Scientist: The target is Nodulation protein L, with this sequence: MPIKSEKQKMLSGELFNPSDSQLSDERNRTKKLCFQLNQTCPTKIELRRAIIQEIMQSESGGYIESPFNCDYGYNIKAGKNLYINHGCTILDGNQINIGDNCLIAPGVVIATVNHPHDPTIRATWLEYALPINIGNDVWIGANATICPGVTIGSNCIVAAGSLVNNDLPANTVCGGVPAKVLKNNPPQ

The starting nanobody, numbered sequentially along its chain, is: QVQLVESGGGLAKPGGSLRLSCVATGTSFRILGMGWYRQAPGKDRELVAEIIINDEKIYADSVKGRFTISRDDAKNAVYLQMSDLKSEDTAVYYCNIRIVRNGFGEPNFYDYWGQGTRVTVSS

Colleague: The structures and binding outcomes here are all computational predictions and have not been measured experimentally.

Scientist: What happens with N102I and N108T in the binder's CDR3?

Colleague: That variant scores far below the starting design, which remains the running best. Binder N102 hydrogen-bonds to target D167, whereas isoleucine lacks the amide and rests against target G149. The shorter T108 loses asparagine's contact with target Y128. Either loss could contribute.

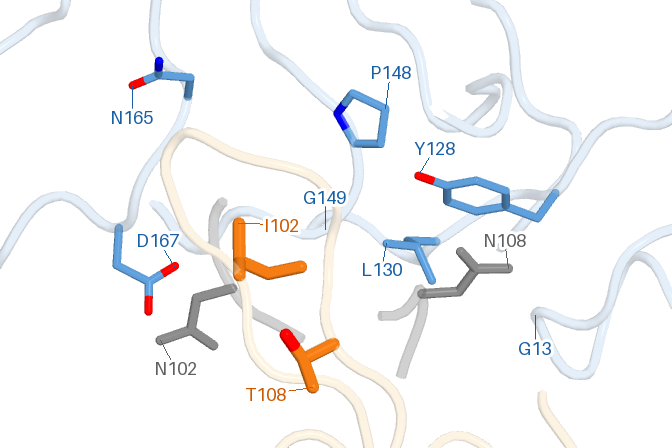
N102I and N108T near target Y128, G149 and D167, with old side chains gray, new ones orange and target residues blue. These views use one predicted model apiece and draw its polar contacts as dashes; some don't hold up in repeat predictions, and the text doesn't count them.

Scientist: How about G33L in CDR1, with P107A and F109P in CDR3?

Colleague: These mutations are predicted to strengthen binding, and all three carry forward. Binder A107 meets target G149, where proline had no stable contact, and P109 trades phenylalanine's contacts with target G13 and E14 for L130. Binder L33 only grazes target K4 and S12. Moving the proline may reshape CDR3, since binder G105 and E106 gain hydrogen bonds to target N165 and H117, respectively, but no single mutation can take the credit.

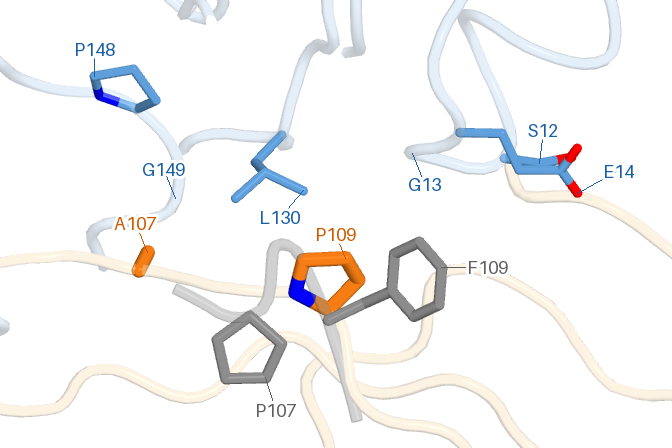
F109P and P107A beside target G13, E14, L130 and G149.

Scientist: What do I53L and I58L do in CDR2?

Colleague: They are predicted to weaken binding greatly relative to the new running best. Binder I53 lies against target L11, Q95 and P131, with a backbone hydrogen bond to Q95; leucine keeps only P131. Binder L58 retains target K4 but loses Q8. Leucine matches isoleucine in size but branches farther from the backbone, so shape probably matters here.

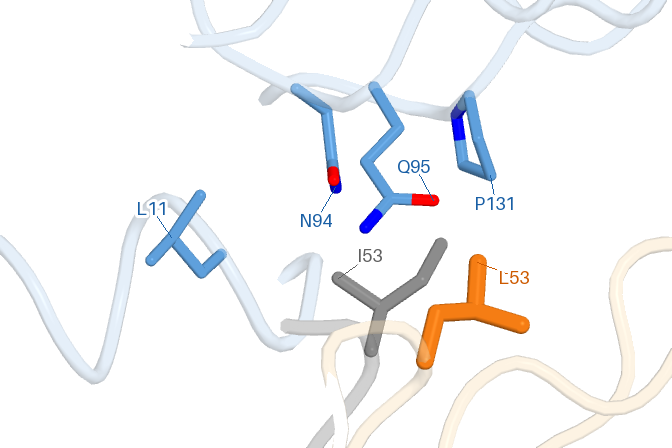
I53L among target L11, Q95 and P131.

Scientist: And I53V combined with R98L and A107H in CDR3?

Colleague: By the score, that is far inferior to the running best. Binder V53 has no stable target contact. L98 stays against target E14 but cannot form arginine's salt bridge to it, or its hydrogen bond to the target's S12 backbone. Binder H107 adds hydrogen bonds to target G149 and D167, apparently without offsetting those losses.

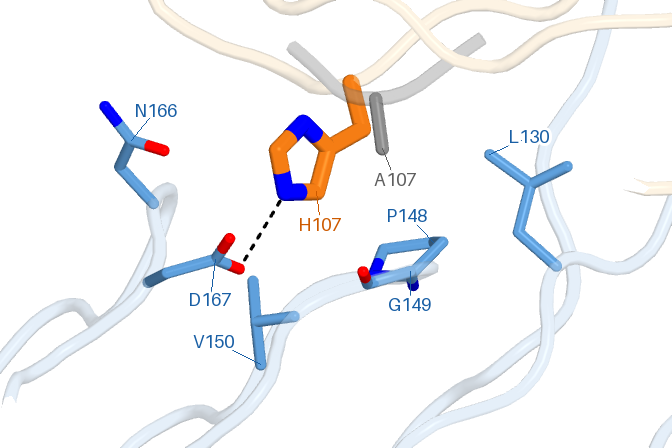
A107H near target G149, V150 and D167.

Scientist: Suppose I53L is paired with N102F?

Colleague: The pair scores well below the running best. Binder L53 again keeps only target P131. F102 spreads across target V150, N166 and D167, but its ring cannot replace asparagine's hydrogen bond to the N165 backbone. The repeated loss of contacts at binder position 53 makes leucine a suspect, though its effect is not isolated.

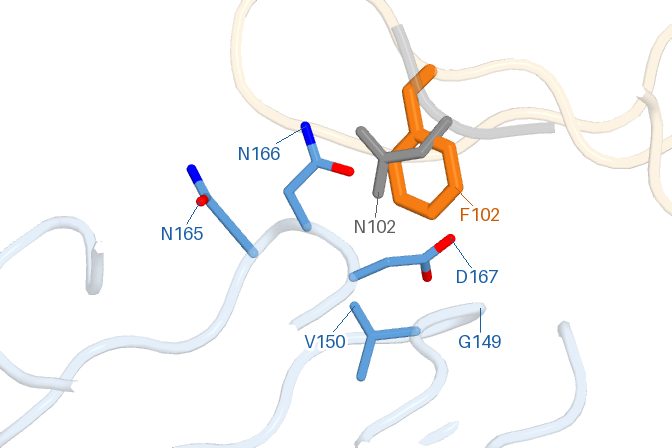
N102F alongside target V150, N165, N166 and D167.

Scientist: How does I52Y in CDR2 fare with A107G?

Colleague: It is predicted to weaken binding sharply. Binder Y52 keeps target Q8 and adds S12, while G107, lacking alanine's methyl group, leaves target G149. Binder E50 also loses its salt bridge to target K4, and binder I58 loses target K4 and Q8. The bulky ring may be disturbing its CDR2 neighbors.

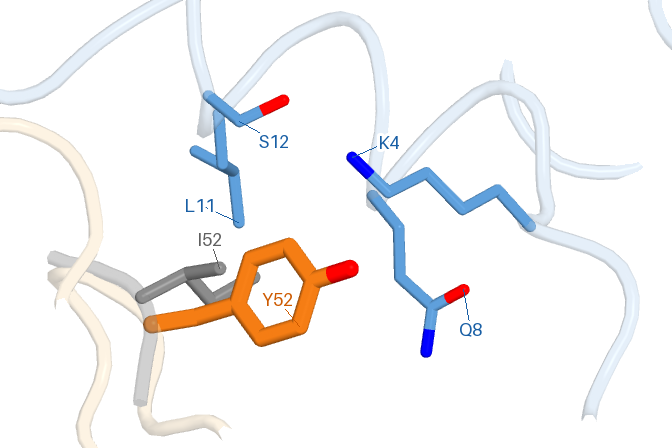
I52Y with target K4, Q8, L11 and S12.

Scientist: What about R30N in CDR1, together with R98P and N102M?

Colleague: This variant is far inferior by the score. Its placement on the target is uncertain, so I can only describe what is removed: the salt bridges from binder R30 to target D167 and from binder R98 to target E14, and the amide of binder N102. Proline might also distort the base of CDR3.

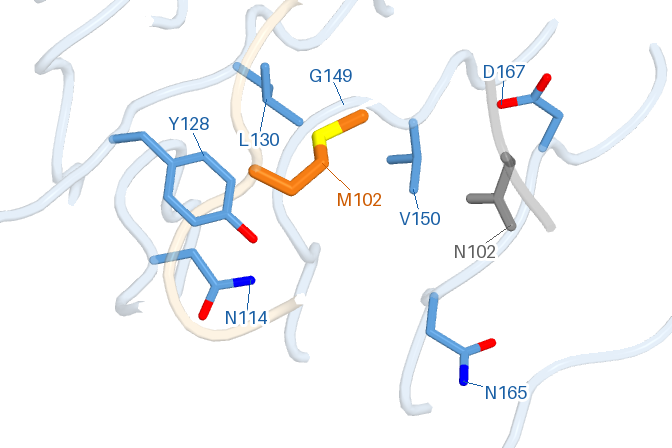
N102M near target N165 and D167, with the variant laid onto the earlier design's pose.

Scientist: What comes of I52R plus V100L in CDR3?

Colleague: It scores far below the running best, with no reliable bound arrangement. In the running best, binder I52 touches target Q8, and binder V100 nestles against target L130, P131 and G149. A long charged side chain or a larger hydrophobic one might fit these spots poorly, but that is conjecture.

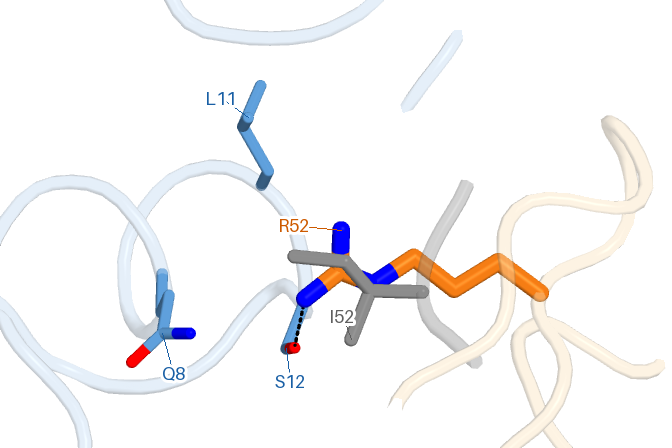
I52R near target Q8, L11 and S12.

Scientist: And L33S, A107F and P109E?

Colleague: Together they are inferior to the running best by the score. Binder S33, like leucine, only brushes the target. F107 leaves target G149 for L15, P116, I121 and Y128, while the charged binder E109 loses proline's contact with hydrophobic target L130. Binder V100 loses L130 too, suggesting that CDR3 shifts at the expense of its existing fit.

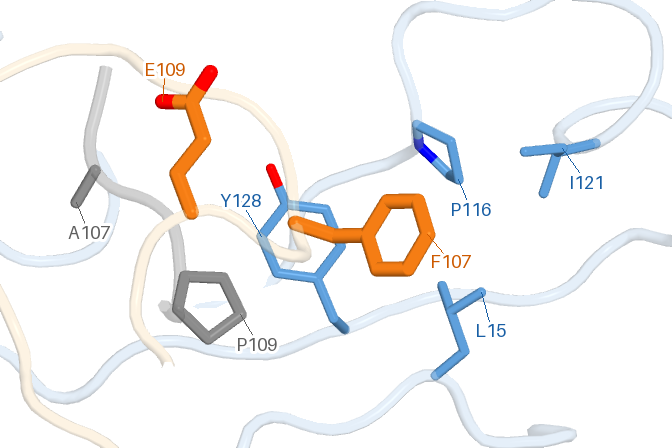
A107F and P109E with target L15, P116, I121 and Y128, the old binder laid onto the new pose.

Scientist: How do I52L and P109N compare?

Colleague: They score about level with the running best, which stays unchanged. Binder L52 preserves the contact with target Q8. N109 exchanges contact with target L130 for a hydrogen bond to the G13 backbone, while binder G105 loses its bond to target N165. Both positions seem to allow some variation, although opposing effects could cancel.

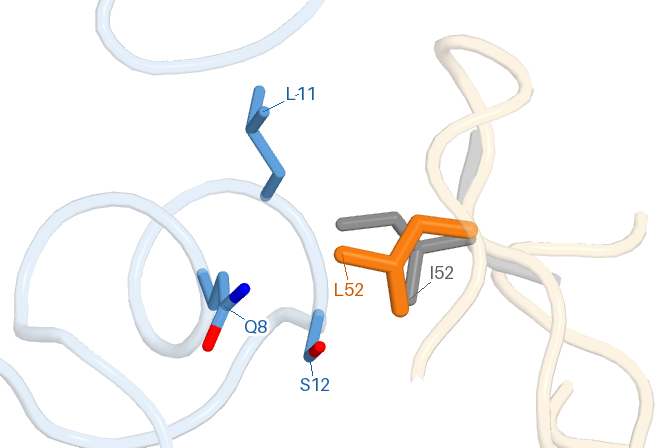
I52L beside target Q8, L11 and S12.

Scientist: What if CDR3 takes R98M and E106M?

Colleague: That is predicted to weaken binding substantially, and the model cannot place the binder with confidence. Methionine is long but uncharged, so it replaces neither binder R98's salt bridge to target E14 nor binder E106's hydrogen bond to target H117. The polar tips may matter more than reach.

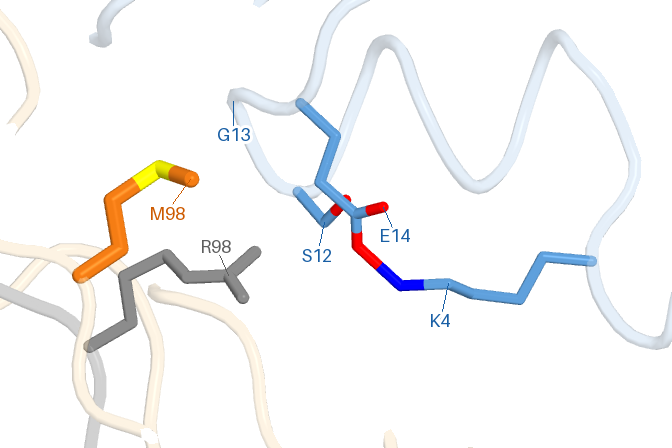
R98M with target K4, S12, G13 and E14.

Scientist: Where do I53L and I58S, with G105L in CDR3, land?

Colleague: They score far below the running best, and the new contacts cannot be trusted. Serine removes most of the hydrocarbon that binder I58 lays against target K4 and Q8. Binder G105 bonds to target N165 through its backbone, perhaps in a conformation that leucine adopts less readily.

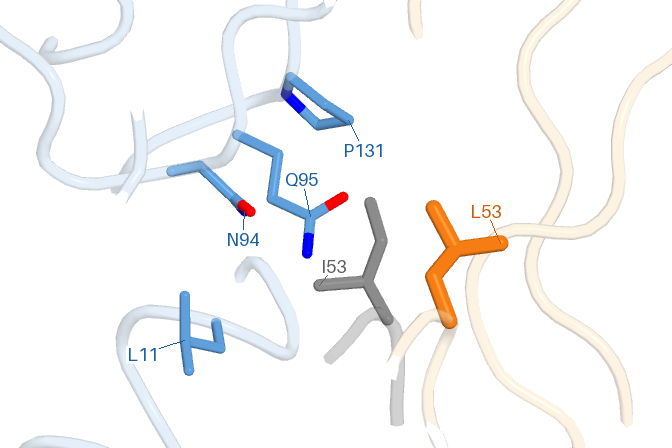
I53L near target L11, Q95 and P131, with the variant laid onto the earlier design's pose.

Scientist: What is the effect of I53V, I58R and V100F?

Colleague: The combination is greatly inferior by the score. No dependable complex emerges, so any explanation is tentative. Valine shortens binder I53, arginine could bring positive charge beside target K4, and phenylalanine may crowd the patch around target L130 and P131.

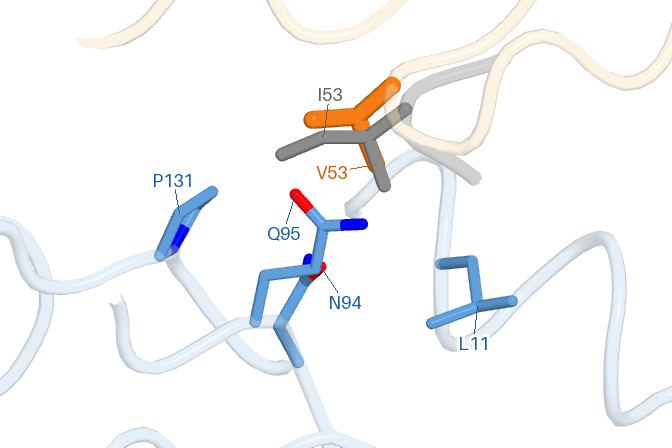
I53V among target L11, N94, Q95 and P131.

Scientist: How about I58V, N102I and E106I?

Colleague: These are predicted to weaken binding by a wide margin. Binder V58 loses target K4 and scarcely reaches Q8. Binder I102 and I106 still touch target N166 and H117, respectively, but the hydrogen bonds to N165 and H117 disappear. Binder I53 also loses target L11. Nonpolar contact alone seems a poor substitute for those bonds, though the CDR2 losses may share the blame.

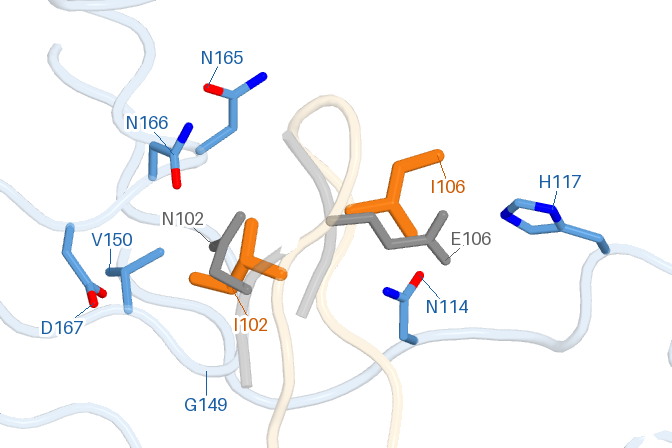
N102I and E106I near target H117, V150, N165 and N166.

Scientist: And R30I with P109A?

Colleague: This variant scores above the running best and replaces it. Binder I30 gives up arginine's salt bridge to target D167 and settles against P131 and N133. Binder A109 only skims target G13 and L130, while binder L32 and L47 gain contacts with target G13 and P2, respectively. Covering P131 with a hydrophobic side chain may be worth more than the salt bridge, but the two mutations are not separated.

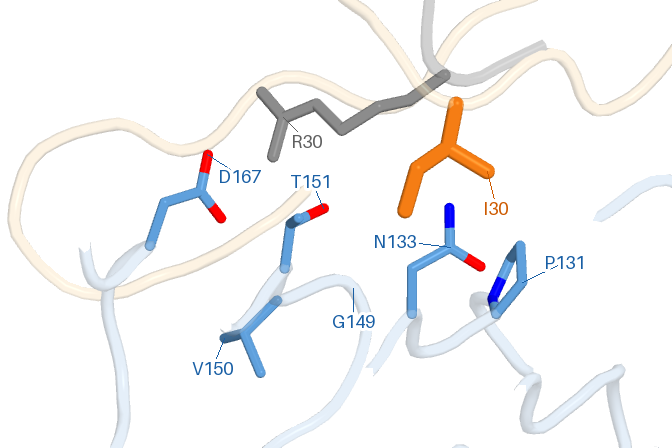
R30I with target P131, N133 and D167.

Scientist: Which design is best overall?

Colleague: That one, carrying R30I, G33L, P107A and F109A relative to the start. It scores far above the starting design, and its interface is confidently predicted. Its sequence is: QVQLVESGGGLAKPGGSLRLSCVATGTSFIILLMGWYRQAPGKDRELVAEIIINDEKIYADSVKGRFTISRDDAKNAVYLQMSDLKSEDTAVYYCNIRIVRNGFGEANAYDYWGQGTRVTVSS

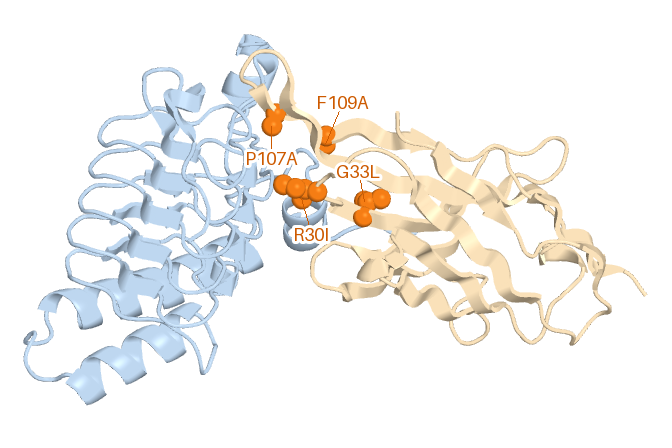
The whole final complex, with the target pale blue, the binder pale orange and side chains that differ from the start as orange spheres.

Scientist: So what does this target want from a binder?

Colleague: The predictions favor closely fitting aliphatic side chains: binder I53 against target L11, Q95 and P131; binder I58 against target P2, K4 and Q8; and binder I30, L32 and V100 around target P131. Binder position 52 appears to accept isoleucine or leucine.

They also favor keeping polar partners: binder E50 with target K4, binder E56 with target Q8, binder R98 with target S12 and E14, binder N102 with the target's N165 backbone, and binder E106 with target H117. Small residues suit binder positions 105, 107 and 109, with some latitude at 109.

Because the mutations always come in groups, the lessons for single positions are inferences. Still, the predictions argue against reshaping binder I53 or I58, placing much bulkier residues at 52, enlarging 100 or 107, and replacing R98, N102 or E106 with nonpolar side chains.